Design review of a minibinder against a GntR family regulator

The surface covered by the binder was a mostly helical, hydrophobic patch, edged with polar and charged side chains, on a GntR family transcriptional regulator from Rhodobacterales. Nothing was measured experimentally; all structures and binding effects were computed.

Target sequence: MTAASVITRLSAAKDLRPALPCPISDEGPTPIYRTFTGLIEAVDAAIGMERDLSHSMSWDPATSGFFEAAENQWQDCLRLASDIFSAPTASAEDQPLQRMAMLLHFLIEATSADETLRFQQLMHEHRDLFSTEVPDVRQALNRAARQVHTVVEMATAAQDFAPV

Starting binder: GAKEELEALKAELEQMQADFEKDPQGFTLLGAAQHLAKIAKAKREHPGWAKPFADFFFEALDTHLSLLEEKDAINEAEGKKALGIPN

Predicted complex (target, then binder):
């Protein structure tokens, strides 16, 4: 009798767990995160276009479409970045995304390799503000940080060595 | 025309700088977003003229990020104290 009563009470306690919520998109990525992944893709595309131009034999004025396409891609990056740091946050994890988007915007608009280095150093000096423990956001921020490095390398190479 | 647009942009950037100098704590990333776009436009179109404003915004941004880090450190210490966690 006593042992049977204990078993019954333990079984009832198991049923007190809250029902597991269905995984739903309501707890998914924010609008800022989704736009940020679009920004990352746009920056990769712009970097790819710049690399193609540096290896191209298309210095002919009649092929100005390649330069215009690259410039249009950079303008898309600037627009996406501006959308991100101008938007209201939906979660705390949107803040480092906004900070990185603003950094990318300044980096793209930099007028010298020294300015690009200044913004990379700023990111390094304030690293915790561009970081997160949330895995998907951390991965996006890490990818953007590698893009910052790539843009700095490209700007430095373009300015430091022009001799043949 | 183009001269009036340039003078309006200059006046706006000068006002933004004066506002920050009067109230550095009022600088926010959201509030800076509109200024950032105008500074970037000025750097493209008038780089020599725009440089002091760009340098100012770099310094303001650096200062703001440093203040955020200081606030985060204070908040973390206060949270640990409230939970009884040693520093």

The binder laid its second and third helices across this patch. Each mutant was compared with the working design, meaning the best design up to that point.

With D to F at position 62 applied to the binder, predicted binding went down sharply. In helix 3, D62 had rested against target L122 and hydrogen-bonded to H126, despite the like charge of nearby E125. The mutant could not be placed reliably, but losing that bond and adding a bulky ring may have outweighed any relief from repulsion.

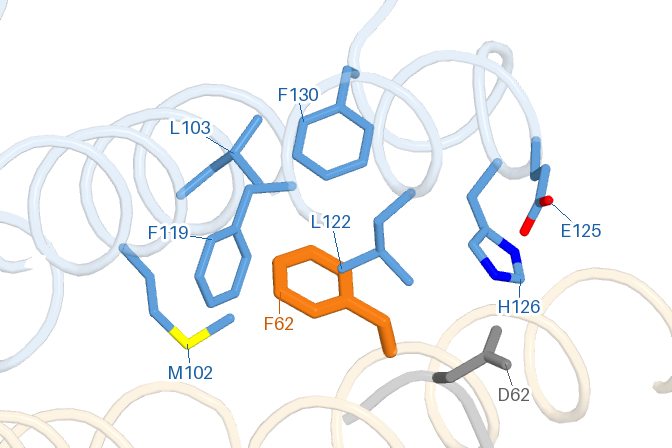
D to F at position 62 on the earlier pose, with the old side chain gray, the new one orange and target residues, including L122, E125 and H126, blue. Each close-up shows one of several predicted models, with close polar atoms joined by dashes; the description keeps to bonds found in a majority of the models.

Once L to P at position 68 was introduced, the modelled interaction weakened greatly. L68 had touched target L129, and no dependable pose emerged without it. Proline lacks a backbone amide hydrogen and probably disturbed helix 3.

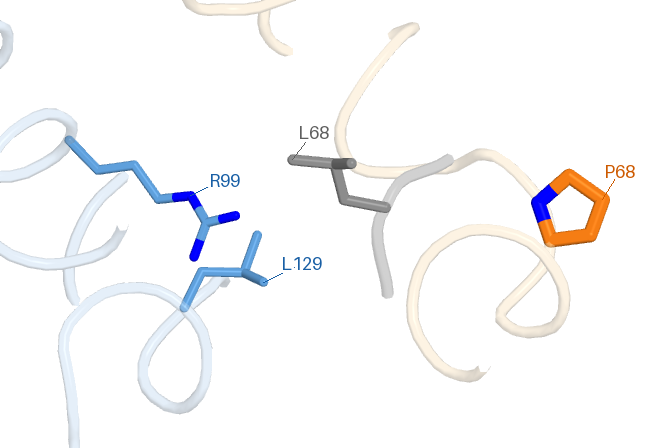
L to P at position 68 on the earlier pose, near target R99 and L129.

Swapping in L to V at position 36 and L to K at position 65 left a far weaker predicted binder. L36, in helix 2, had met target F85, M102, H105 and F106, while L65, in helix 3, sat among target L122, H126, L129 and F130. The mutant's placement was uncertain, and either the shorter valine or a charge in oily surroundings could have been responsible.

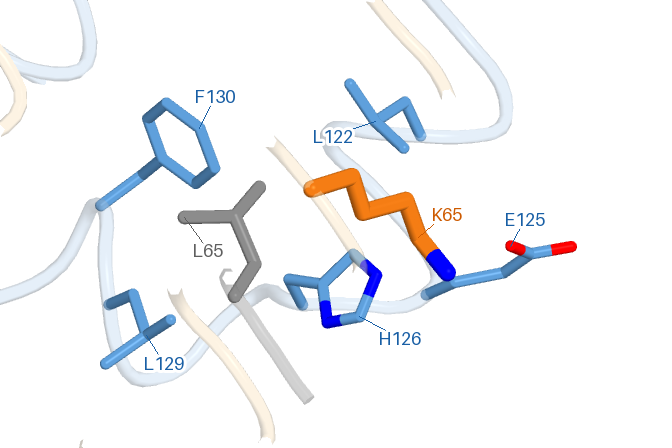
L to K at position 65 on the earlier pose, among target L122, H126, L129 and F130.

For the mutant with L to S at position 65, computed affinity decreased steeply. It too lacked a reliable pose. Small, polar serine presumably could not fill the space that leucine had occupied beside target L129 and F130.

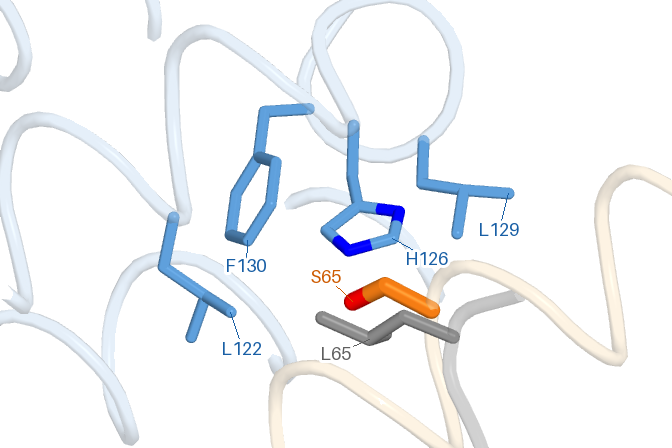
L to S at position 65 on the earlier pose, with target L122, H126, L129 and F130.

When the binder took on L to F at position 65, the result was an improvement in predicted binding. The ring kept leucine's contacts with target H126, L129 and F130 and exchanged L122 for M102. A larger hydrophobic side chain apparently filled this pocket better, and F65 entered the working design.

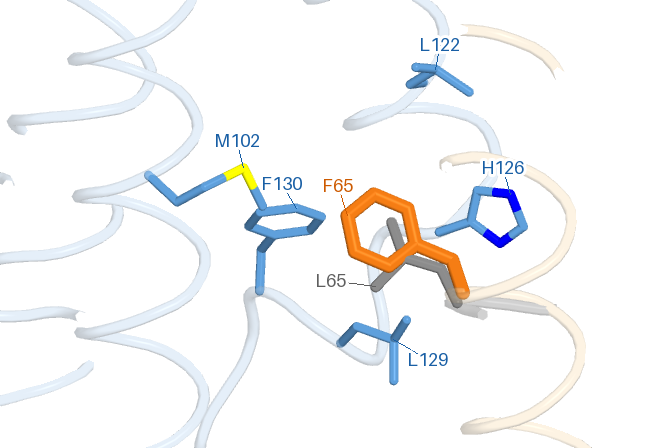
L to F at position 65, with target M102, L122, H126, L129 and F130.

For L to I at position 30 with A to K at position 32, binding was expected to fall. In helix 2, L30 had only grazed target F85 and S86, and A32 had brushed target F106. I30 met target P88 instead, while K32 found no lasting partner. Binder R44 gained a salt bridge to target E109, but binder L36 lost contact with target F119, suggesting that the helix sat less favorably. The pair was dropped.

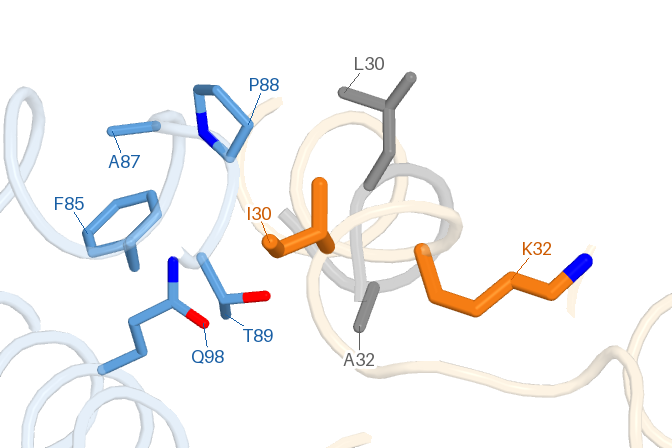
L to I at position 30 and A to K at position 32, with the old binder overlaid on the new pose, near target F85 and P88.

With L to F at position 30 and A to R at position 32 applied, predicted binding went up sharply. F30 settled against target F85 and S86, which leucine had scarcely reached, whereas R32 made no persistent contact. Binder L36 and L61 lost their respective contacts with target F119 and F106. Aromatic packing by F30 seemed the likelier source of the gain, although neither substitution was tested alone. Both were carried forward.

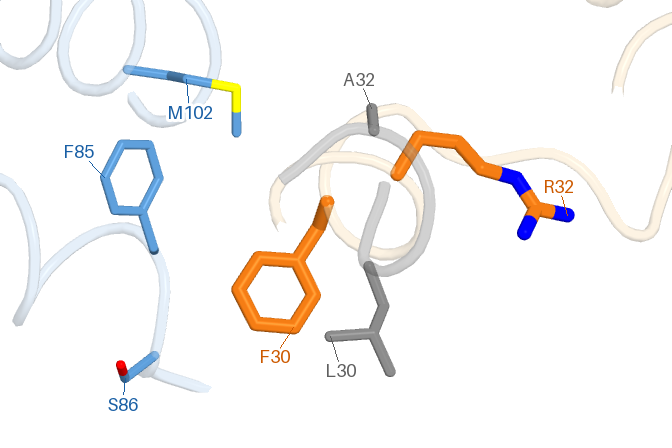
L to F at position 30 and A to R at position 32, with the old binder overlaid on the new pose, near target F85, S86 and M102.

Once F to G at position 30 and L to V at position 61 were introduced, the computed interaction weakened severely. Glycine gave up the packing against target F85 and S86 and may have loosened helix 2. In helix 3, V61 kept target L122 but traded F119 for F106. The two effects could not be separated.

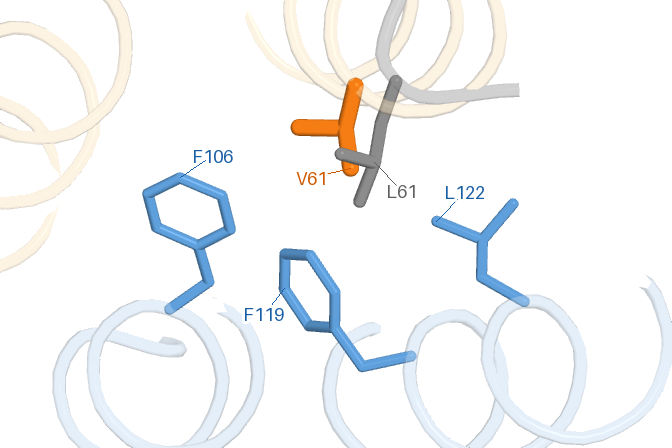
L to V at position 61, with target F106, F119 and L122.

Swapping in F to Q at position 58 left a much weaker binder in the prediction. From helix 3, F58 had spanned target E115, R118, F119 and L122, of which glutamine reached only R118. Binder D55 also lost its salt bridge to that arginine. A polar amide appeared to be a poor cover for this hydrophobic site.

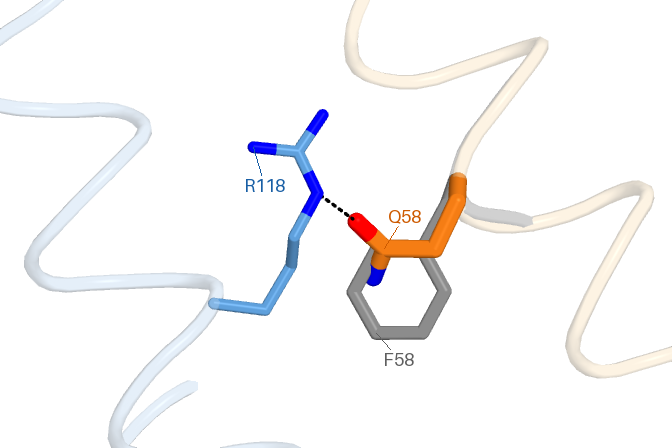
F to Q at position 58, with the old binder overlaid on the new pose, beside target R118.

For the mutant with F to I at both positions 57 and 58, predicted affinity decreased greatly. I57 still touched target F106 and F119, while I58 held target R118 and F119 but lost E115 and L122. Binder A54 picked up the contact with target E115. Replacing neighboring rings with smaller, branched side chains may have left the packing too thin.

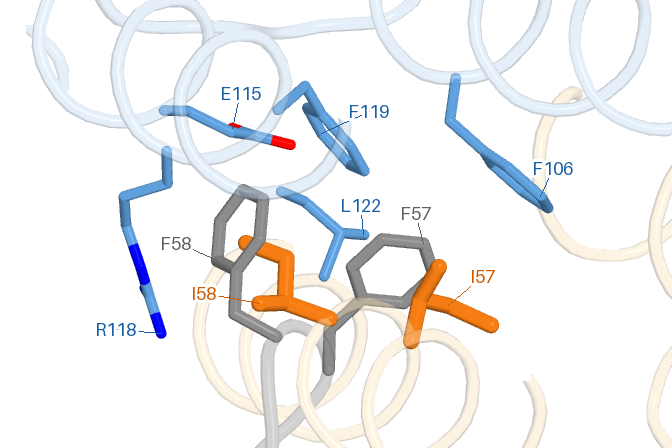
F to I at positions 57 and 58, with target F106, E115, R118, F119 and L122.

When the binder took on F to L at position 27, modelled binding improved. This loop residue had no stable contact with the target before or after, so the contacts did not explain the gain. L27 joined F30, R32 and F65 in the working design.

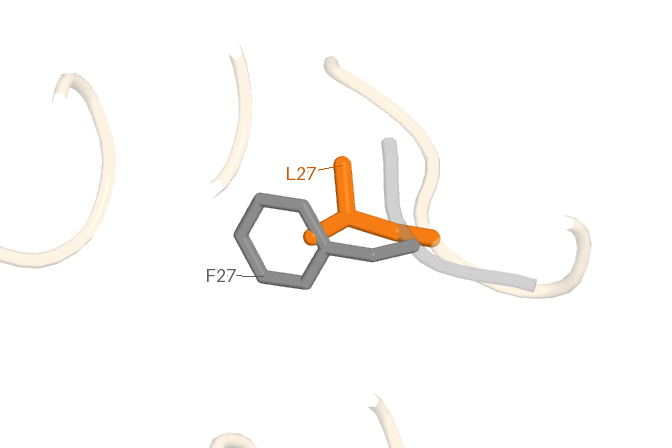
F to L at position 27, with no target residue close enough to be drawn.

For E to L at position 69, binding was expected to fall a long way. E69, in helix 3, had lain against target H126 and L129 and hydrogen-bonded to the histidine. Leucine could not supply that bond, a plausible cause, though the mutant gave no trustworthy pose to inspect.

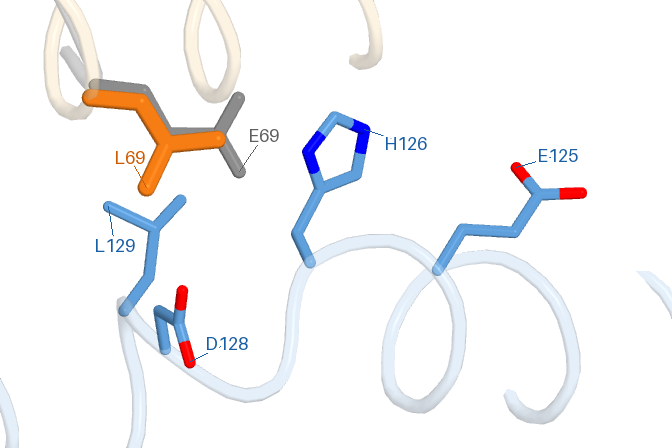
E to L at position 69, with target E125, H126, D128 and L129.

With D to E at position 55 and F to I at position 58 applied, predicted binding stayed about flat. E55 preserved the salt bridge from helix 3 to target R118 but approached the like charge of target D114. I58 again lost target E115 and L122, which were now touched by binder A54 and F65 respectively, the latter giving up a contact with target L103. Isoleucine was thus tolerated at position 58 here, perhaps because F57 remained or because E55 compensated. The working design was unchanged.

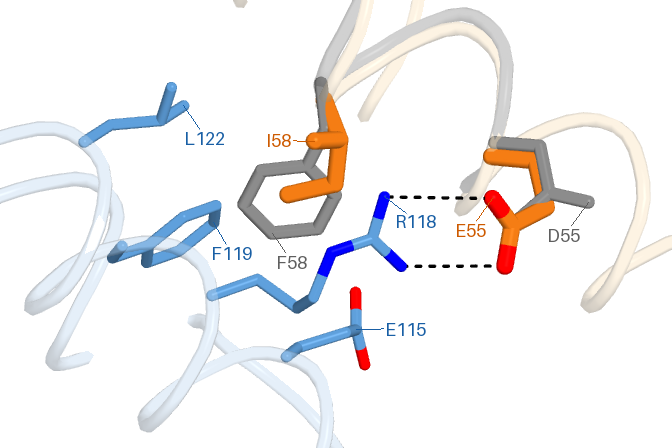
D to E at position 55 and F to I at position 58, with target E115, R118, F119 and L122.

Once R to E at position 44 was introduced, the modelled interaction weakened drastically. R44, in helix 2, had formed a salt bridge with target E109. No reliable pose was found, but reversing the charge probably turned attraction into repulsion.

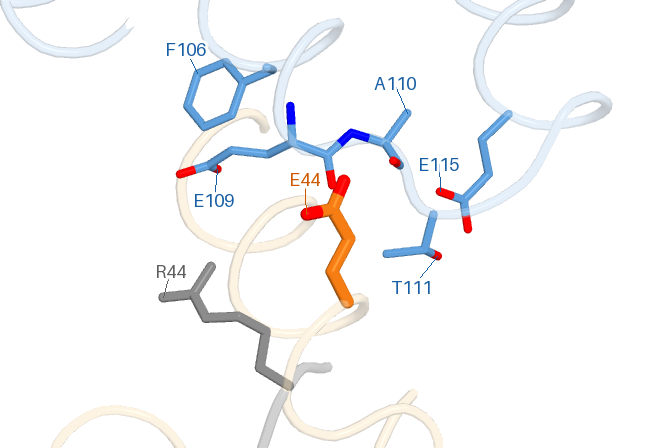
R to E at position 44 on the earlier pose, near target E109, T111 and E115.

Swapping in L to Y at both positions 29 and 36 left a far weaker predicted binder. In helix 2, Y29 kept target F85 and M102 but lost Q98 and R99, while Y36 retained target M102 and F106. Binder F30 came away from target F85 and S86, and binder A33 from target M102. One or both bulky tyrosines may have pushed the helix outward.

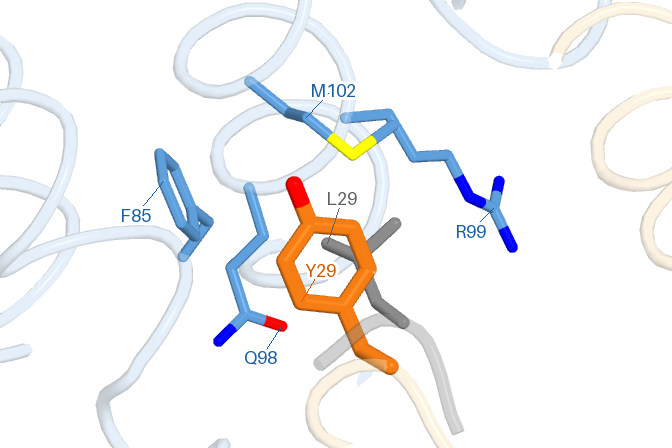
L to Y at position 29, with target F85, Q98, R99 and M102.

The best design, predicted to bind far better than the start and with a confidently modelled interface, carried F to L at position 27, L to F at position 30, A to R at position 32 and L to F at position 65.

Final binder: GAKEELEALKAELEQMQADFEKDPQGLTLFGRAQHLAKIAKAKREHPGWAKPFADFFFEALDTHFSLLEEKDAINEAEGKKALGIPN

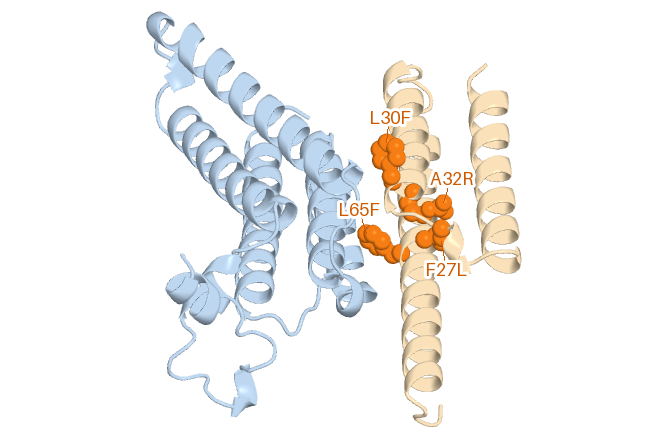
The final complex, with the target pale blue, the binder pale orange and side chains that differ from the start as orange spheres.

The predictions favored a hydrophobic binder face with well-placed rings: F65 in the pocket around target M102, L129 and F130, F57 and F58 over target F119, and F30, accompanied by R32, against target F85. Binder leucines 29, 36, 61 and 68 completed that face, and leucine was preferred at position 27 outside it. At the rim, the favored pattern paired a positive side chain at binder position 44 with target E109, an acid at 55 with target R118, and hydrogen-bonding side chains at 62 and 69 with target H126. The predictions argued against polar residues at 58 or 65, hydrophobic replacements at 62 or 69, charge reversal at 44 and proline in helix 3. On the weaker evidence of paired substitutions, they also disfavored tyrosines at 29 and 36 and shrinking several packing side chains together.